# Nanobody mutations against a Nitriliruptor pyridoxamine 5'-phosphate oxidase family protein

An aspartate on a short acidic loop was the landmark of this site on the target, a pyridoxamine 5'-phosphate oxidase family protein from Nitriliruptor. Beside it lay a hydrophobic surface formed by strands and a glutamate-bearing helix. The structures and binding outcomes described here were all computed, with no measured affinities behind them.

Target sequence: MERPPRPGDLVSLDPERCVELLGAAPWVRIGFVADGAPSILPINVLLYDDAIFFRTAPGSKLGTAAASGTVAIEADGGDEDTRVGWSVLARGEASIVTDPDVKEALFALPFEPWALPDENFFWVRIDVASISGRQIVRE

Starting nanobody: QLQLVESGGGLVQAGGSMRLSCAASGSSNFVYSGWHRQAPGKQRELVAAIVFGITDYDDSVKGRFTISRDNTKNTVYLQMNSLKVEDTAVYYCARGQFVRGKRQYYWGQGTQVTVSS

Folding the sequences together gives this model.
Amino acid sequence: MERPPRPGDLVSLDPERCVELLGAAPWVRIGFVADGAPSILPINVLLYDDAIFFRTAPGSKLGTAAASGTVAIEADGGDEDTRVGWSVLARGEASIVTDPDVKEALFALPFEPWALPDENFFWVRIDVASISGRQIVRE
Amino acid sequence: QLQLVESGGGLVQAGGSMRLSCAASGSSNFVYSGWHRQAPGKQRELVAAIVFGITDYDDSVKGRFTISRDNTKNTVYLQMNSLKVEDTAVYYCARGQFVRGKRQYYWGQGTQVTVSS
Repeated sequence: MERPPRPGDLVSLDPERCVELLGAAPWVRIGFVADGAPSILPINVLLYDDAIFFRTAPGSKLGTAAASGTVAIEADGGDEDTRVGWSVLARGEASIVTDPDVKEALFALPFEPWALPDENFFWVRIDVASISGRQIVRE
Repeated sequence: QLQLVESGGGLVQAGGSMRLSCAASGSSNFVYSGWHRQAPGKQRELVAAIVFGITDYDDSVKGRFTISRDNTKNTVYLQMNSLKVEDTAVYYCARGQFVRGKRQYYWGQGTQVTVSS
């Protein structure tokens, strides 16, 4: 048995808690490689069909990286009253959604992205290979 | 409306095997699929889960139980091997989806598993 967590320790979150926090987050960040360098941008995601989905513009650096590459999704937050902070990290493989039935299902879901024009985007699927999270133990 | 139907429970001798099935009669957009159990007088506990295709097991069942999924049948399975008397419980299927950032979990009615010595 591991020692009990002490106040201030970072405690690992179970995958179930990680997906709950990720799904409730209003914003996430995507990490990707563009032109040989790491990049991070805020995005909105849908959790659907055992995967993470987002929309991006054709020709963008994110869109190019997401065509066939490894990406990371990060969300974090906290409660000022309880002073509990948390973060979740998912890593996976991104690919362009081409199946018209999947596109139709995604458009039927309530999804209102903040930054992208509704008329010129494509969907990206992230097949999650790992998910982990942590939180601060409260005193 | 979405319903989960469990099957496969019953009586089995210790050391035996049993497979539980949970078929969904509706949407297949789940990101969480899991099995929970509740023994008499105890709280419901997680047994095994699939989250984004990644399996997670309670320590008490690792190496003995295997969770799996067949998306073409919209069905989640729990293969239970090397059963022990302490595995006796009502087993519940749970599946979850997220819509507009709100999670929705669906539960089956439960199936009894009884392991006799």

Numbering runs sequentially along each chain and follows no antibody scheme. In the starting model, target Asp50 formed hydrogen bonds with the backbone of binder Phe30, Phe52 and Gly53, and a salt bridge with framework Arg69. CDR1 lay against target Leu47 and Tyr48, CDR2 covered the hydrophobic surface, and CDR3 reached the helix. Each candidate was made from the running best and compared with it.

1. N29V, in CDR1, was predicted to bind worse. Asn29 had rested against target Tyr48, but the valine variant could not be placed reliably, so the contacts offered no explanation.

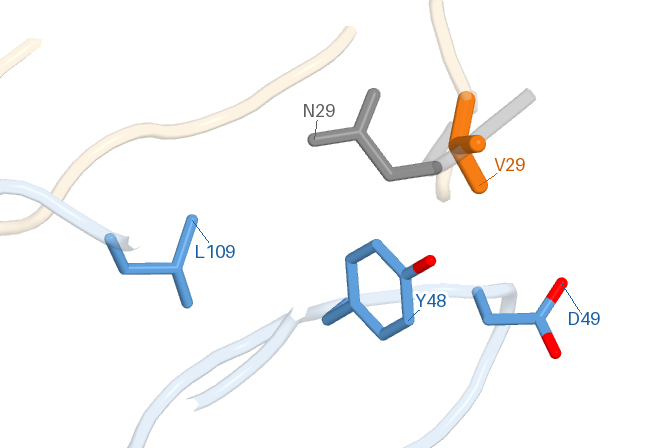
N29V beside target Tyr48 and Asp49, with the old side chain in gray, the new one in orange and target residues in blue. Here and below, any dashes link polar atoms that lie close in one sampled model; the description keeps to bonds found in a majority of the models.

2. I54V, in CDR2, gave a predicted loss. Ile54 had lain along target Val128, Ala129 and Ser130. Valine, a carbon shorter, may have covered that strand less well, although its placement was too uncertain to tell.

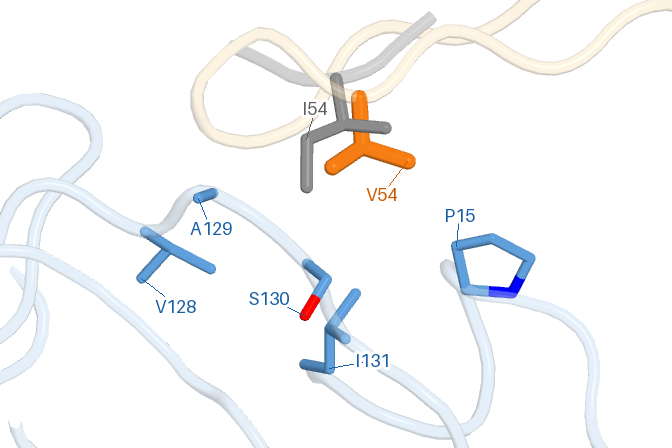
I54V laid onto the earlier design's pose, near target Val128, Ala129, Ser130 and Ile131.

3. N29G was predicted to bind better and became the running best. The side-chain contact with target Tyr48 gave way to a hydrogen bond between the backbones of binder Gly29 and target Asp49. Glycine's small size and flexibility probably let CDR1 settle against the acidic loop.

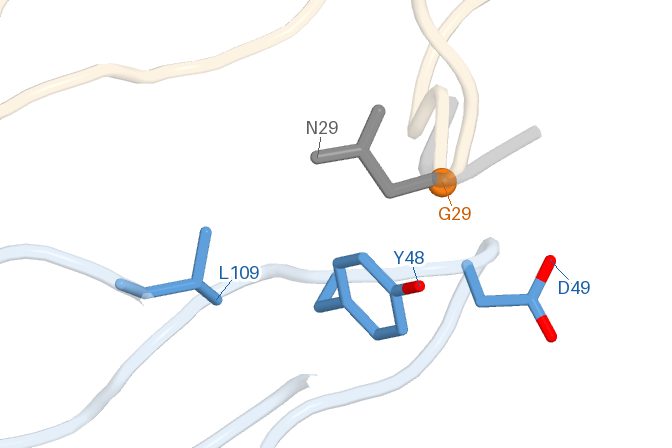
N29G with target Tyr48, Asp49 and Leu109.

4. F52R/G101Q produced a large predicted loss. In CDR2, Phe52 had nestled among target Val19, Leu22, Leu47, Ile52, Val128 and Ile131, whereas Gly101 in CDR3 had only grazed target Gly23 and Ala24. No dependable model of the complex emerged. A charge forced into hydrophobic surroundings seemed the likelier cause, but neither mutation was tried alone.

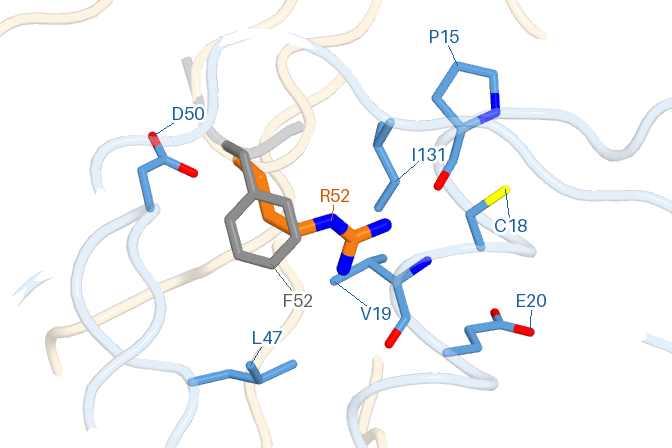
F52R superimposed on the earlier design's pose, among target Val19, Leu47, Asp50 and Ile131.

5. D56R, in CDR2, left predicted binding about the same and was not kept. Aspartate and arginine both touched target Pro15, suggesting that this contact was indifferent to charge.

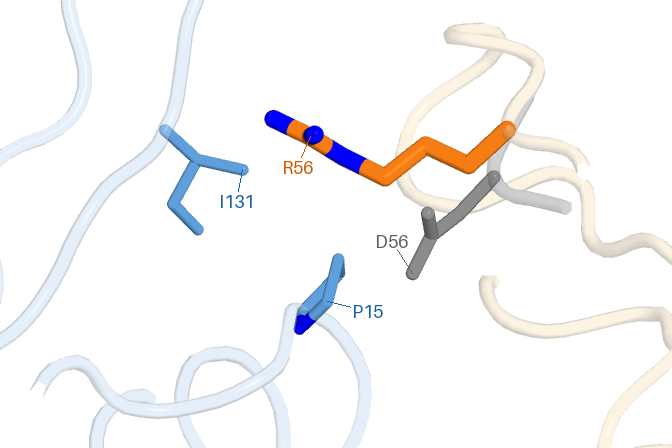
D56R near target Pro15 and Ile131.

6. R103L, in CDR3, brought a predicted gain and was carried forward. Arg103 had both leaned on target Glu20 and formed a salt bridge with it, and leucine kept only the packing. Exposed salt bridges often barely repay the cost of shedding water, which may explain why a nonpolar contact served better. Elsewhere, binder Ala49 met target Glu16 and binder Ile54 reached target Ile131, while binder Arg100 left target Pro110 and binder Asp56 approached the like charge of target Asp14.

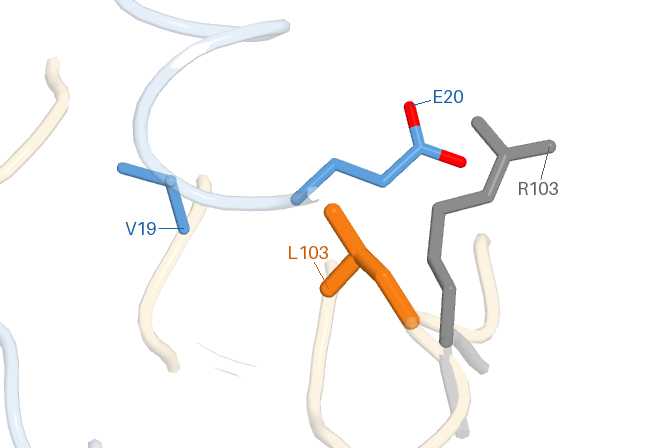
R103L beside target Val19 and Glu20.

7. V31Y/D56F was predicted to bind far worse. Val31, in CDR1, had sat against target Leu47 and Tyr48, and binder Asp56 had touched target Pro15 close to the acidic Asp14 and Glu16. The variant's position on the target was uncertain. Crowding by tyrosine was plausible, but this pair alone could not assign the blame.

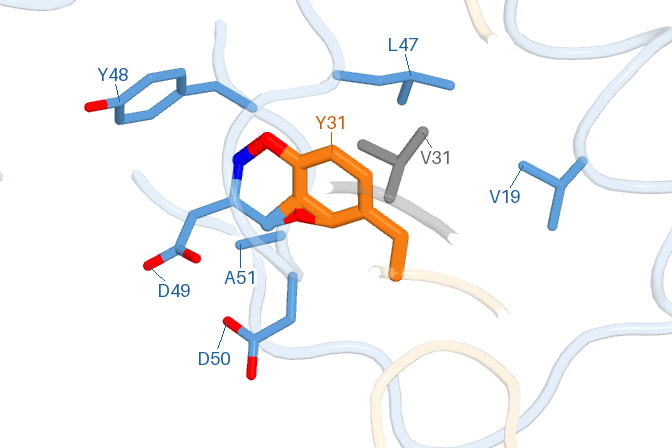
V31Y with target Val19, Leu47, Tyr48 and Asp50.

8. A49R, in CDR2, made no appreciable difference to predicted binding, so alanine stayed. Where alanine had touched target Glu16, arginine formed salt bridges with target Asp14 and Glu16 and lay against Pro15. Binder Tyr32 also gained a hydrogen bond to target Glu16. However, binder Ile54 lost target Ile131 and binder Asp56 lost target Pro15, perhaps offsetting the new polar contacts.

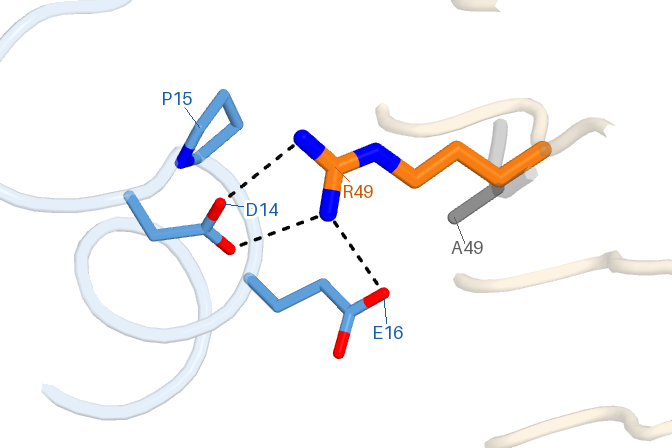
A49R near target Asp14, Pro15 and Glu16.

9. With S28T/F52L came a predicted gain and a new running best. In CDR1, Ser28 had scarcely reached target Tyr48, whereas threonine hydrogen-bonded to it. Binder Leu52 kept the backbone bond to target Asp50 and most of phenylalanine's hydrophobic partners, giving up Leu22 and Ile131. Binder Ile54 gained contact with target Val128 and Ala129, while binder Ala49 and Asp56 lost their packing against the helix. Either mutation, or both, could have been responsible.

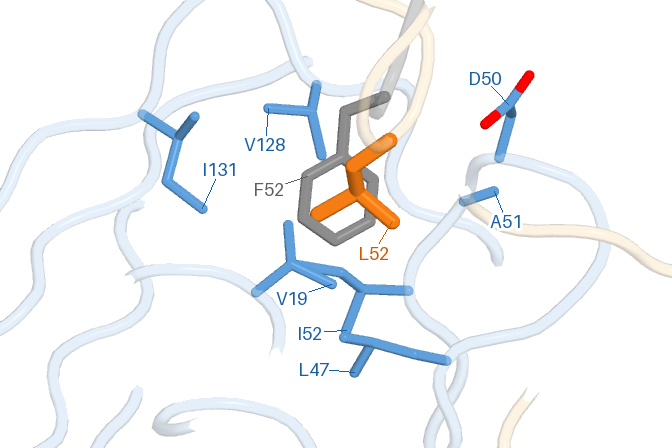
F52L among target Val19, Leu47, Asp50, Ile52 and Val128.

10. I50Y, in CDR2, was neutral in the prediction and was set aside. Both side chains merely brushed target Asp50, so the ring apparently had little to engage. A salt bridge from binder Arg69 to target Asp49 disappeared without evident cost.

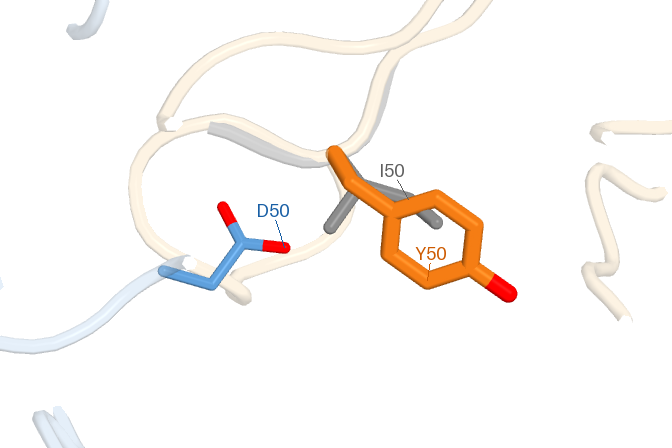
I50Y beside target Asp50.

11. G29A led to a predicted loss. Alanine retained the backbone hydrogen bond to target Asp49 and added contact with Tyr48, so the contacts alone did not explain the result. Even a methyl group may have strained a loop conformation that suited glycine.

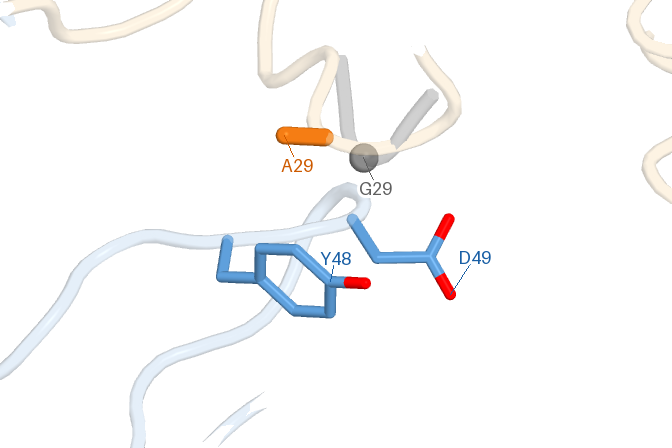
G29A with target Tyr48 and Asp49.

12. G53H, in CDR2, was predicted to bind worse. Gly53 had bonded to target Asp50 through its own backbone, while histidine lay against that residue and hydrogen-bonded to the target's backbone. Binder Asp56 also regained target Pro15. The added contact did not help, possibly because this turn of CDR2 needed glycine's freedom.

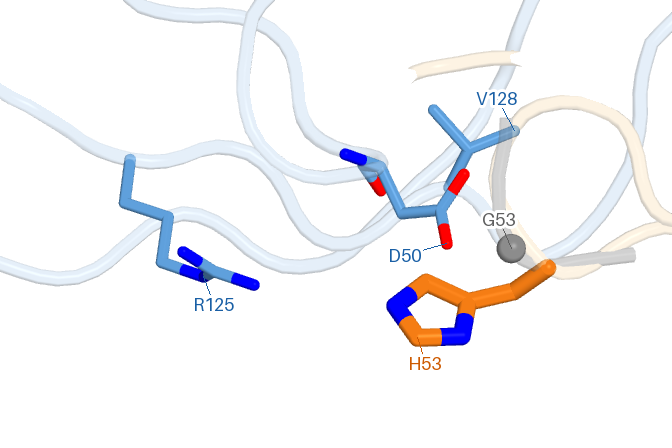
G53H near target Asp50, Arg125 and Val128.

13. G29S came out as a predicted loss. Serine touched target Tyr48, but the backbone bond to Asp49 was gone, consistent with even a small side chain disturbing the fit of CDR1.

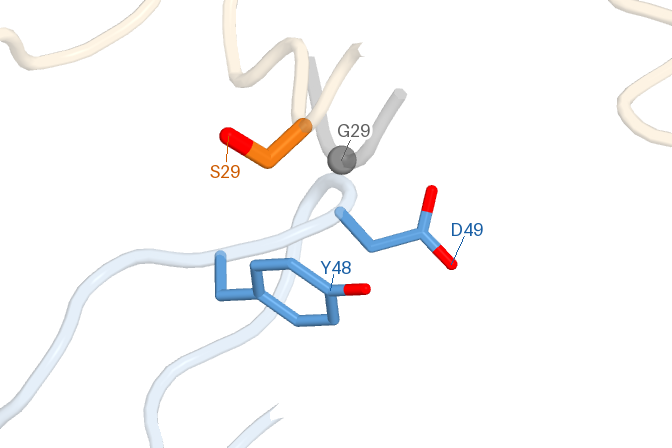
G29S beside target Tyr48 and Asp49.

14. G29Y was predicted to bind far worse. It too exchanged the bond to target Asp49 for contact with Tyr48. The bulky, rigid ring was presumably harder to accommodate than serine.

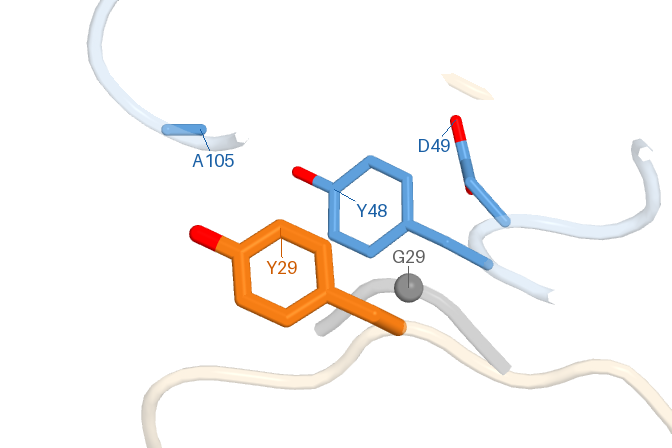
G29Y with target Tyr48, Asp49 and Ala105.

15. For G29M, the outcome was a predicted loss. Methionine rested on target Tyr48 without the Asp49 bond, and a new contact between binder Val31 and target Val19 did not compensate. Its flexibility may have made it less disruptive than tyrosine.

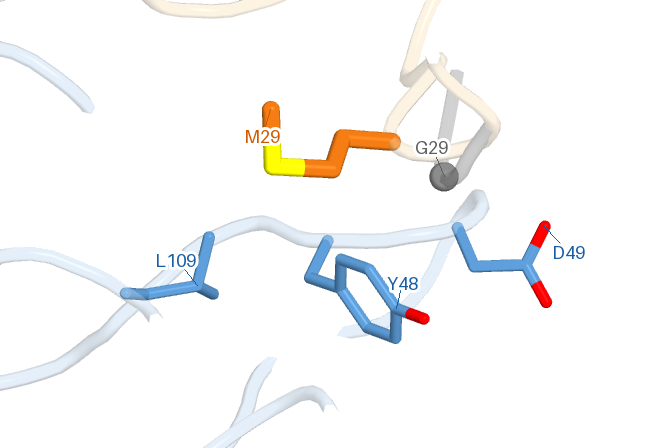
G29M near target Tyr48, Asp49 and Leu109.

16. I54F was predicted to bind worse. Phenylalanine covered the same target stretch as isoleucine, Val128 through Ile131, so no missing contact accounted for it. Since the smaller valine had also lost ground, the strand seemed to prefer isoleucine's particular shape.

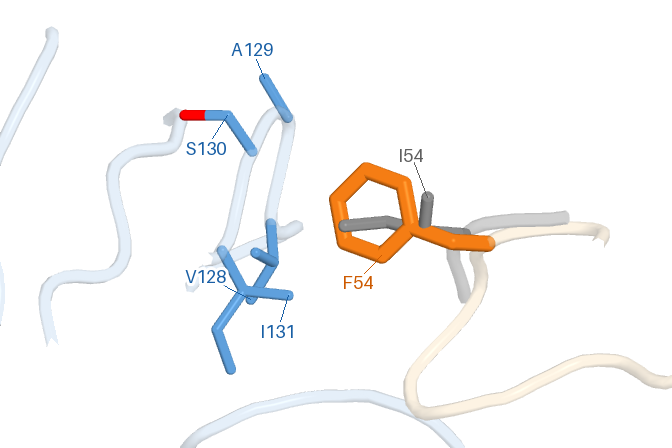
I54F along target Val128, Ala129, Ser130 and Ile131.

17. V31Y on its own caused a large predicted loss. Tyrosine left valine's partners, target Leu47 and Tyr48, for Val19. Binder Val51, Ile54 and Phe98 lost their respective contacts with target Pro15, Ala129 and Val19, as though the ring had wedged the surfaces apart. This mutation could therefore have sufficed to explain candidate 7.

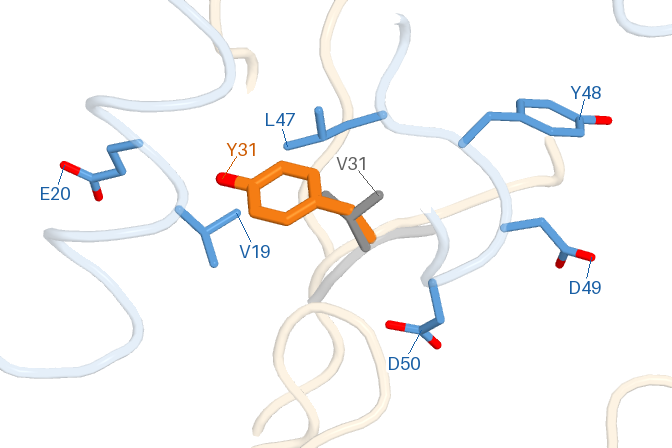
V31Y among target Val19, Glu20, Leu47 and Tyr48.

18. V31A was predicted to bind worse. Alanine lost target Tyr48 and only skimmed Leu47 and the acidic loop. Binder Ile54 also parted from target Ser130 and Ile131, although binder Tyr105 gained a hydrogen bond to target Glu16. Alanine apparently underfilled the space that tyrosine had overfilled.

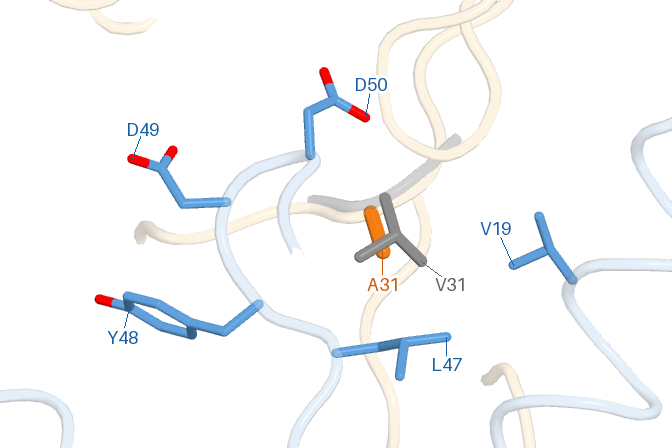
V31A with target Leu47, Tyr48, Asp49 and Asp50.

The overall best was candidate 9, which carried S28T/N29G/F52L/R103L. It was predicted to bind far better than the starting nanobody, and its interface was modelled with confidence.

Final nanobody: QLQLVESGGGLVQAGGSMRLSCAASGSTGFVYSGWHRQAPGKQRELVAAIVLGITDYDDSVKGRFTISRDNTKNTVYLQMNSLKVEDTAVYYCARGQFVRGKLQYYWGQGTQVTVSS

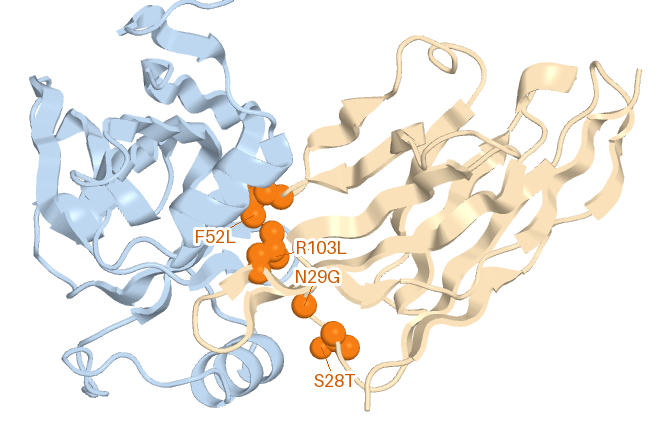
The whole final complex, with the target in pale blue, the binder in pale orange and side chains that differ from the start as orange spheres.

The predictions favored a binder that held the target's Asp49 and Asp50 through backbone hydrogen bonds from positions 29, 30, 52 and 53, with Arg69 supplying a countercharge. Glycine outperformed every alternative tried at binder position 29, and histidine at 53. Over the neighboring hydrophobic surface, the preference was for medium-sized aliphatic side chains: binder Val31 against target Leu47 and Tyr48, binder Ile54 along the target's Val128 strand, and binder Leu52 among target Val19, Leu47 and Ile52. That leucine was assessed only together with binder Thr28, which bonded to target Tyr48. On the helix, binder Val51 and Phe98 covered target Val19, and leucine at binder position 103 suited target Glu20 better than arginine did.

The models argued against a side chain at binder position 29, against shrinking or enlarging residues 31 and 54 and, less certainly, against a charge at 52. Arginine at binder position 49 or 56 brought no predicted gain, despite the acidic target residues nearby.